Designing a minibinder against a bacterial SnoaL-like domain-containing protein

The surface that the binder covers on this bacterial SnoaL-like domain-containing protein is mostly helical. One helical stretch carries a leucine and an isoleucine, and leads through a loop into a short strand. Another presents a tyrosine, followed by a glutamate and a pair of arginines.

Target sequence: MDAREFAGAWAKAWNAHDLDALLAHFTDDVVFTSPVAAQLIGTAVIRGKDALRAYWSEGLRRIPDLRFEVVGVYSGVDTVVINYRNQKGGLVNEVLHFDGPLVREGHGTYLGDFTNPAGAKD

The binder is a helical protein of 88 residues that meets this surface with its second, third and fourth helices.

Starting binder sequence: GPEELFQEAKDALMKMVRTGDYSEAAIKVLRSKFANYVEAIKGNDAELRKGIAKLERIYAQLEAEGQEDGSFIAFIMALWLKNLLARN

Folding the sequences together gives this model.
Amino acid sequence: MDAREFAGAWAKAWNAHDLDALLAHFTDDVVFTSPVAAQLIGTAVIRGKDALRAYWSEGLRRIPDLRFEVVGVYSGVDTVVINYRNQKGGLVNEVLHFDGPLVREGHGTYLGDFTNPAGAKD
Amino acid sequence: GPEELFQEAKDALMKMVRTGDYSEAAIKVLRSKFANYVEAIKGNDAELRKGIAKLERIYAQLEAEGQEDGSFIAFIMALWLKNLLARN
């Protein structure tokens, strides 16, 4: 899949808050990491679609106006990085590692140091 | 025992809520207390389920009080236990 085509579909799914569309891109054994969870509990690896759905569902409930505007798309070996601007103007990267057509490993990343998960982003 | 370790983690979280102090130092204290509790229960499904239920009640209480930062932390703590339960 073309990386820009993937990034467009990915951002569209996020902006529709369509968790089914998002999770359809992943292997069943997907691993996802979040610096928010890592800073809080020391282990931020979210394994499998069920746990990831729960995590993202809570995020969407808390941020009902969540929106991403794609700023840039980077292609690597079995890797796509999507740089977004979120609804508050903050920059976020999604680093996605593919196994064939599906994402097996993903990493949410934020600009700068991420040291205070709750209330940290003012 | 596990109940004392849970209470230490709960006390740390509730201190953060009462004071509004979500600094890195406060989070580090909570993380340390919760890690001790997790280590004590991680292989025990019955204890994991009890911990999840207690954290979900704390989550609901903090949500009802409008304590969004505290409730998010409780949610993440419960999610960690749910991940451990699913792997056992």
């Amino acid at each position: 899949m073309d990386a820009r085509e993937f990034a467009g579909a990915w951002a569209k799914a996020w902006n529709a808050h369509d968790l089914d569309a998002l999770l359809a891109h992943f292997t069943d054994d997907v691993v996802f990491t979040s610096p928010v969870a890592a800073q809080l509990i020391g282990t931020a690896v979210i394994r499998g679609k069920d746990a990831l759905r729960a995590y993202w569902s809570e995020g969407l409930r808390r941020i009902p106006d969540l929106r991403f505007e794609v700023v840039g798309v980077y292609s690597g070996v079995d890797t796509v990085v999507i740089n977004y601007r979120n609804q508050k103007g903050g920059l976020v990267n999604e680093v996605l590692h593919f196994d064939g057509p599906l994402v097996r490993e993903g990493h949410g990343t934020y600009l700068g140091d991420f040291t205070n998960p709750a209330g940290a982003k003012d | 025992g596990p109940e004392e370790l849970f209470q230490e983690a709960k006390d740390a979280l509730m201190k953060m809520v009462r004071t509004g102090d979500y600094s890195e130092a406060a989070i580090k204290v909570l993380r340390s207390k919760f890690a001790n509790y997790v280590e004590a229960i991680k292989g025990n499904d019955a204890e994991l389920r009890k911990g999840i239920a207690k954290l979900e009640r704390i989550y609901a209480q903090l949500e009802a009080e409008g304590q969004e930062d505290g409730s998010f932390i409780a949610f993440i703590m419960a999610l960690w236990l749910k991940n451990l339960l699913a792997r056992n």

All structures and outcomes here are model predictions, untested by experiment. Each round makes one edit to the best design so far and ranks the variant against it.

Round 1. What does N83Q, in the binder's fourth helix, do to binding?

Result: Predicted affinity increases, and the edit is kept. N83 only grazes the target's V45, I46, R47 and A51, whereas Q83 hydrogen-bonds to the backbone of R47 and rests against A51. The extra methylene probably brings the amide within reach of the strand. The gain comes although binder I76 loses contact with target A37.

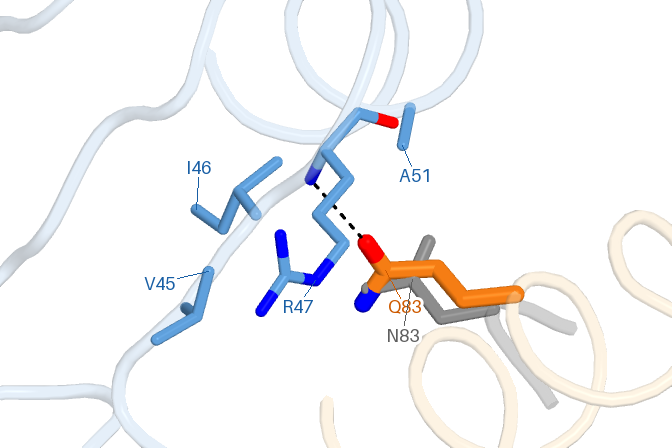
N83Q beside target V45, I46, R47 and A51, with the old side chain in gray, the new one in orange and target residues in blue. Each close-up shows one of several predicted models, with close polar atoms joined by dashes; some don't hold up in repeat predictions, and the text doesn't count them.

Round 2. How does F75Q, also in the fourth helix, fare?

Result: The predicted loss is large, so F75 stays. Its ring lies against target Y55 and E58, and with glutamine there the binder cannot be placed on the target reliably. That leaves no new contacts to compare, but a flexible polar side chain is probably a poor substitute for a broad aromatic face.

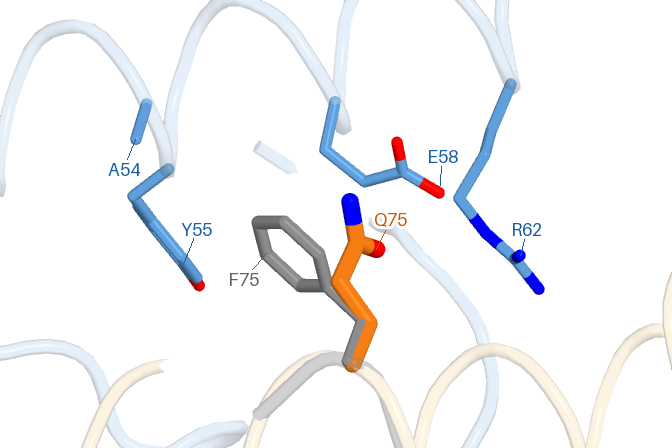
F75Q, laid onto the earlier design's pose, with target A54, Y55, E58 and R62.

Round 3. What follows from E68M, early in the fourth helix?

Result: Predicted binding is essentially unchanged, and E68 remains. Both residues hydrogen-bond to target R62 through their backbone, which may be why the side chain matters little. Binder E63 also comes close to the like charge of target E58, with no evident net cost.

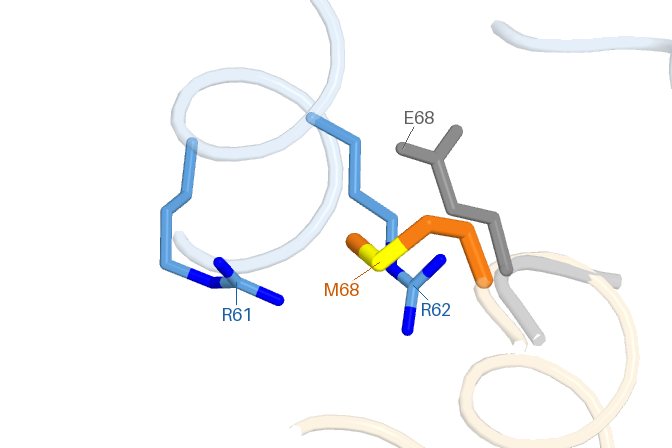
E68M with target R61 and R62.

Round 4. In the second helix, what is the effect of L30F?

Result: The edit is predicted to stabilize the complex and is carried forward. L30 has no lasting contact with the target, while F30 brushes L40 and I41. Binder R31 also gains packing against target L40, and binder E63 again approaches target E58. The larger ring may help close the edge of this hydrophobic patch, though its own contact is light.

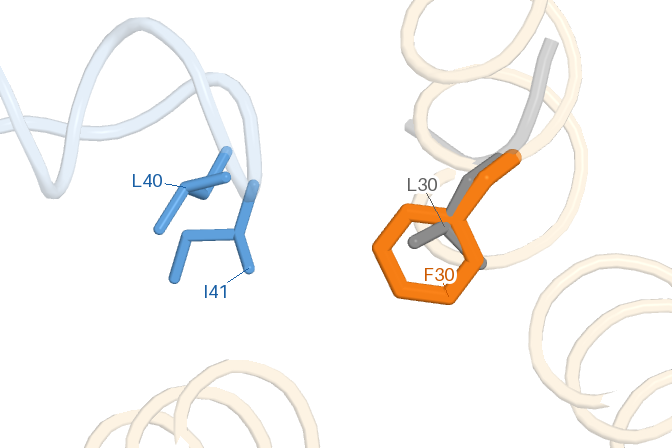
L30F with target L40 and I41.

Round 5. How does A74V, in the fourth helix, compare?

Result: Predicted affinity stays about level, and A74 is retained. Neither alanine nor valine makes a persistent contact with the target, so the added nonpolar bulk seems to have nothing there to bury against.

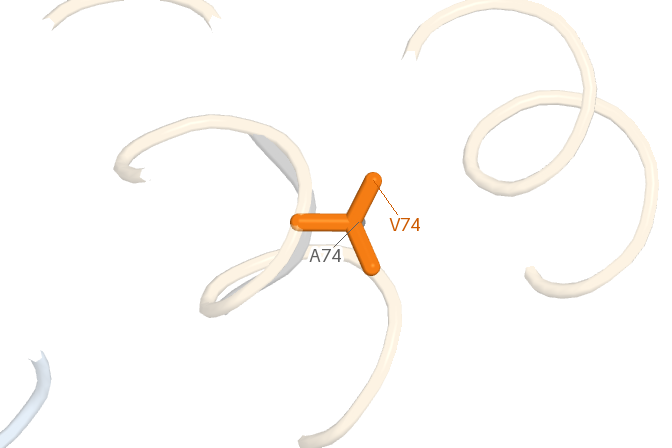
A74V, with no target residue near enough to be drawn.

Round 6. What happens with F30V in the second helix?

Result: Predicted binding is reduced, so F30 stays. Valine gives up the ring's light touch on target L40 and I41. Binder F34 also loses target I41, and binder F72 loses target E58. Since phenylalanine outranks both leucine and valine, this position probably needs reach, both for its own contact and to keep other side chains seated.

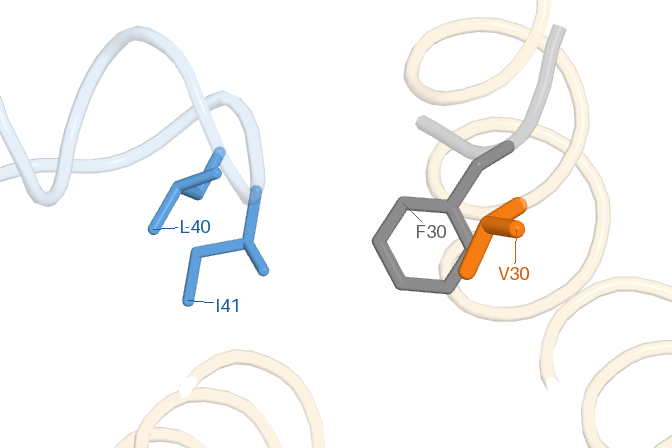
F30V with target L40 and I41.

Round 7. What does I27L, about a turn earlier in that helix, do?

Result: It brings a predicted gain and joins the best design so far. I27 rests on target L40, and L27 holds that contact while adding Q39. The residues are isomers, so shape is the likely cause: leucine branches farther from the backbone and may spread better across the target's helix.

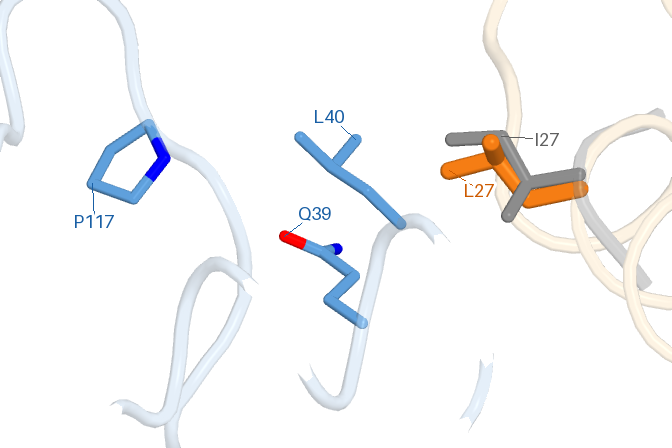
I27L with target Q39, L40 and P117.

Round 8. How does the design respond to A60Q in the third helix?

Result: There is no clear predicted gain or loss, and A60 remains. Neither residue engages the target steadily. Glutamine can form hydrogen bonds, but from here it apparently finds no partner across the interface.

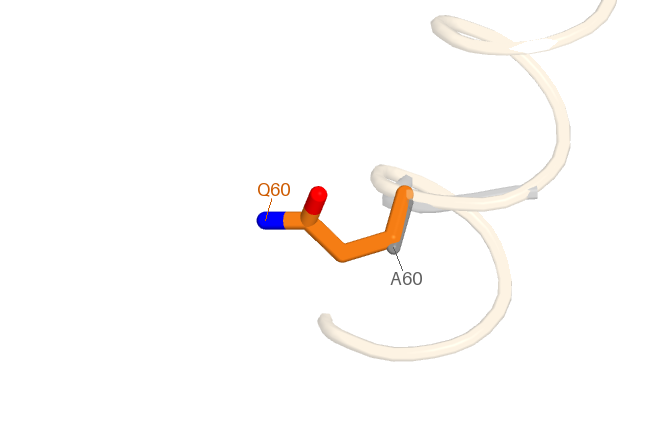
A60Q, with no target residue close enough to show.

Round 9. What comes of R31L in the second helix?

Result: Predicted affinity decreases sharply, and R31 is kept. The arginine hydrogen-bonds to the backbone of target Q39 and lies along L40, I41 and G42, while leucine retains only L40. Binder F30 and F34 also lose target I41, and binder F72 loses target E58. Arginine seems to suit this site because its long stem packs while its polar tip anchors it, a combination leucine cannot supply.

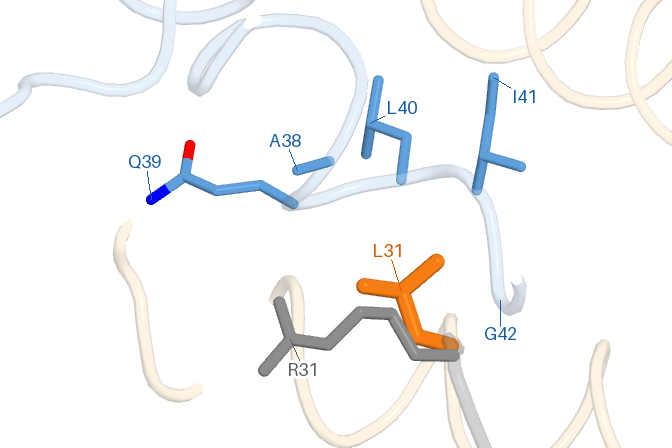
R31L with target A38, Q39, L40, I41 and G42.

Round 10. Near the binder's C terminus, what does the charge reversal R87E do?

Result: Predicted binding is about the same, so R87 stays. The arginine lies against the similarly charged target R47, and glutamate turns that pairing into a salt bridge. The contacts do not explain the lack of benefit, although surface salt bridges often contribute little because water competes for both charges.

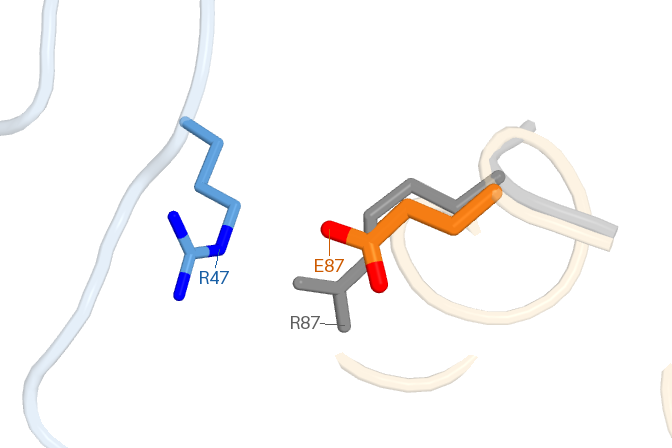
R87E with target R47.

Round 11. How does I76R, in the middle of the fourth helix, fare?

Result: It is predicted to destabilize the complex greatly and is set aside. I76 sits against target L40, I41 and Y55. Arginine still meets I41 and Y55 but loses L40, and binder F30 and F34 come away from target I41. The likely cost is placing a charge in a largely nonpolar site with nothing to balance it.

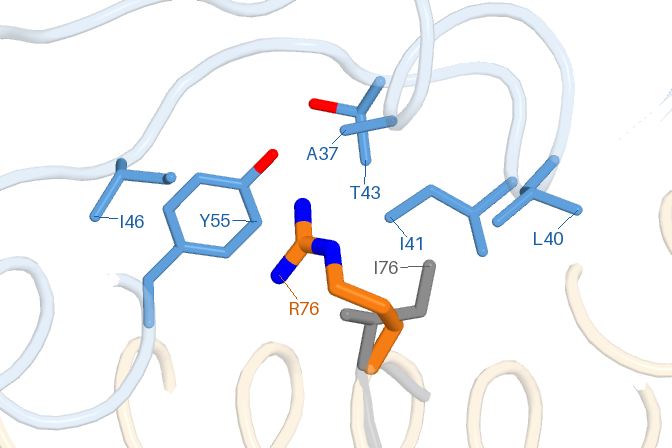
I76R with target A37, L40, I41, T43, I46 and Y55.

Round 12. At the same position, how does I76L fare?

Result: Predicted binding is improved, and L76 is carried forward. Leucine touches the same target residues as isoleucine, L40, I41 and Y55, while binder W80 loses contact with target I41. These contacts do not account for the gain. Leucine may fit the space more comfortably, or its greater preference for helices may help.

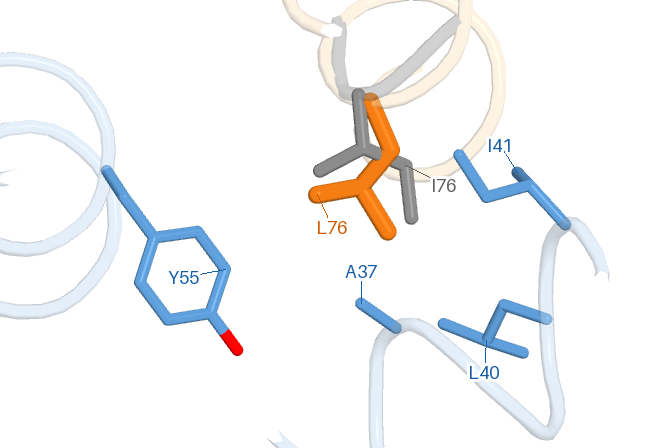
I76L with target A37, L40, I41 and Y55.

Round 13. What is the effect of L76F?

Result: Predicted affinity decreases, so L76 stays. Phenylalanine keeps target L40, I41 and Y55 and extends to V36 and A37. Binder W80 regains target I41, but binder L79 loses target Y55. The ring may be too bulky to fit without disturbing its neighbors, so touching more of the target need not mean fitting it better.

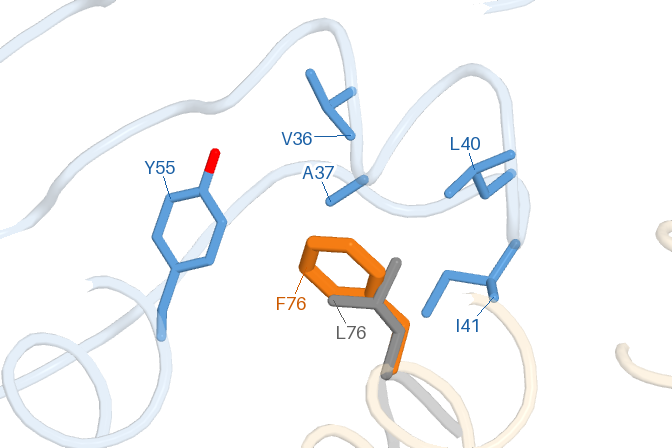
L76F with target V36, A37, L40, I41 and Y55.

Round 14. Back in the second helix, what does L27H do?

Result: The outcome is a predicted loss, and L27 is retained. Histidine stays on target L40 but trades Q39 for P117. Both isoleucine and histidine lack the Q39 contact and rank below leucine, which suggests that it is useful. A polar ring may also be a poorer partner for L40.

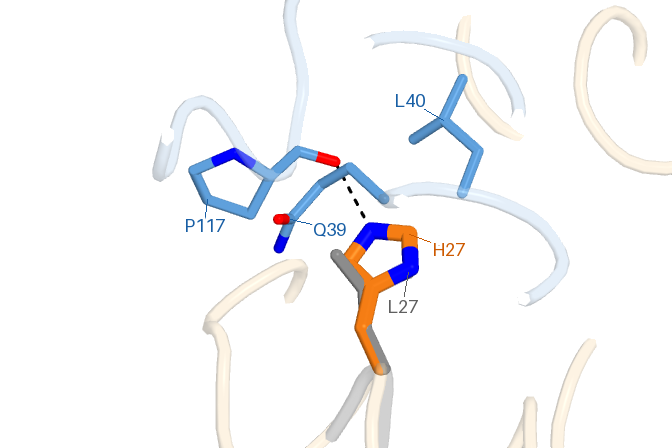
L27H with target Q39, L40 and P117.

Round 15. What follows from W80H in the fourth helix?

Result: Predicted affinity hardly moves, and W80 remains. Both rings lean on T43 in the target's loop, and histidine adds a hydrogen bond to it. That bond may do little more than replace one to water.

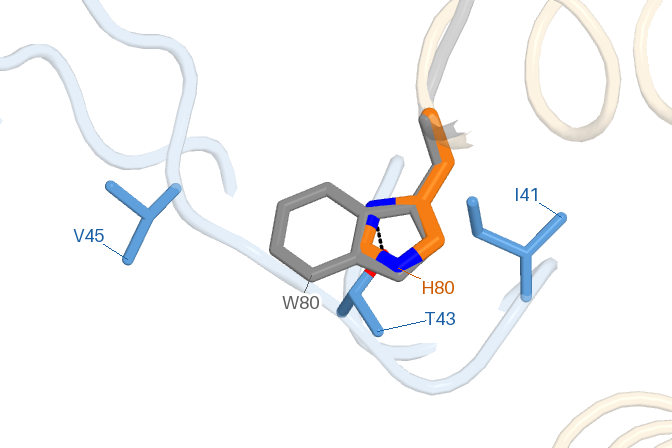
W80H with target I41, T43 and V45.

Round 16. How does W80L compare at that position?

Result: Predicted binding is again practically unchanged, and the edit is not adopted. Leucine contacts target T43 as tryptophan does. With tryptophan, histidine and leucine ranking alike, this contact appears to need neither a large ring nor a hydrogen bond.

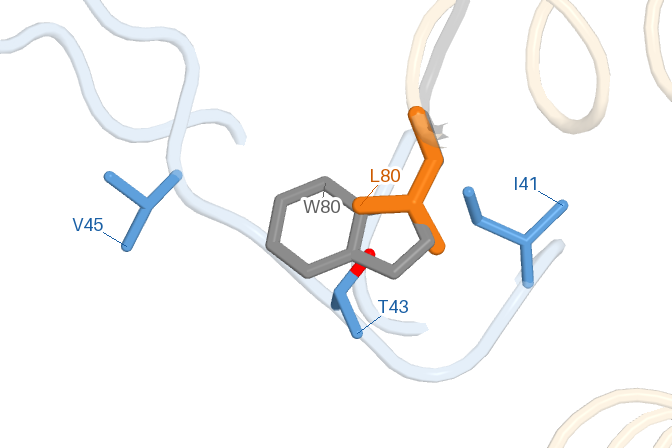
W80L with target I41, T43 and V45.

The best design overall is I27L+L30F+I76L+N83Q. Its predicted binding is greatly improved over the start, and its interface is modelled with confidence.

Final binder sequence: GPEELFQEAKDALMKMVRTGDYSEAALKVFRSKFANYVEAIKGNDAELRKGIAKLERIYAQLEAEGQEDGSFIAFLMALWLKQLLARN

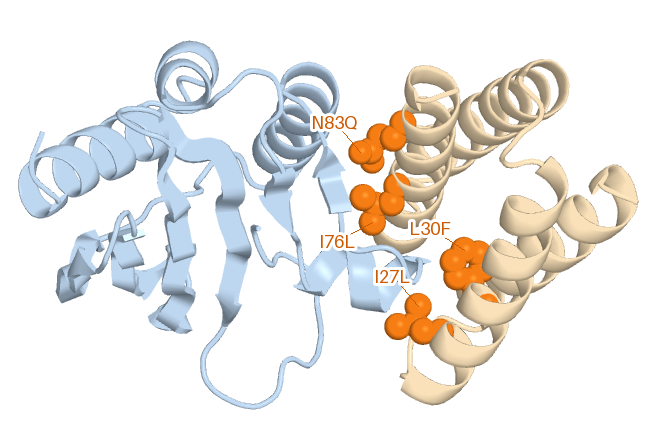
The whole final complex, with the target in pale blue, the binder in pale orange and side chains that differ from the start as orange spheres.

The predictions favor a binder that covers target L40, I41 and Y55 with well-fitted nonpolar side chains. On the binder, that means phenylalanine at 75, leucine at 76 and 27, and the reach of phenylalanine at 30. They also favor polar side chains long enough to bond to the target's backbone: arginine at 31 for target Q39, and glutamine at 83, which reaches both target V45 and R47 in the final model. Binder F34, F72, I73 and L79 add packing, and binder Y59, E63 and S71 make polar contacts with the target's E58, R61 and R62 cluster, though no edit tests these positions.

The changes most to avoid, given their large predicted losses, are glutamine at binder position 75, leucine at 31 and arginine at 76. Phenylalanine at 76, valine at 30 and histidine at 27 are also disfavored. The edits tried at 60, 68, 74, 80 and 87 leave predicted affinity about where it is, even when they add a hydrogen bond or a salt bridge.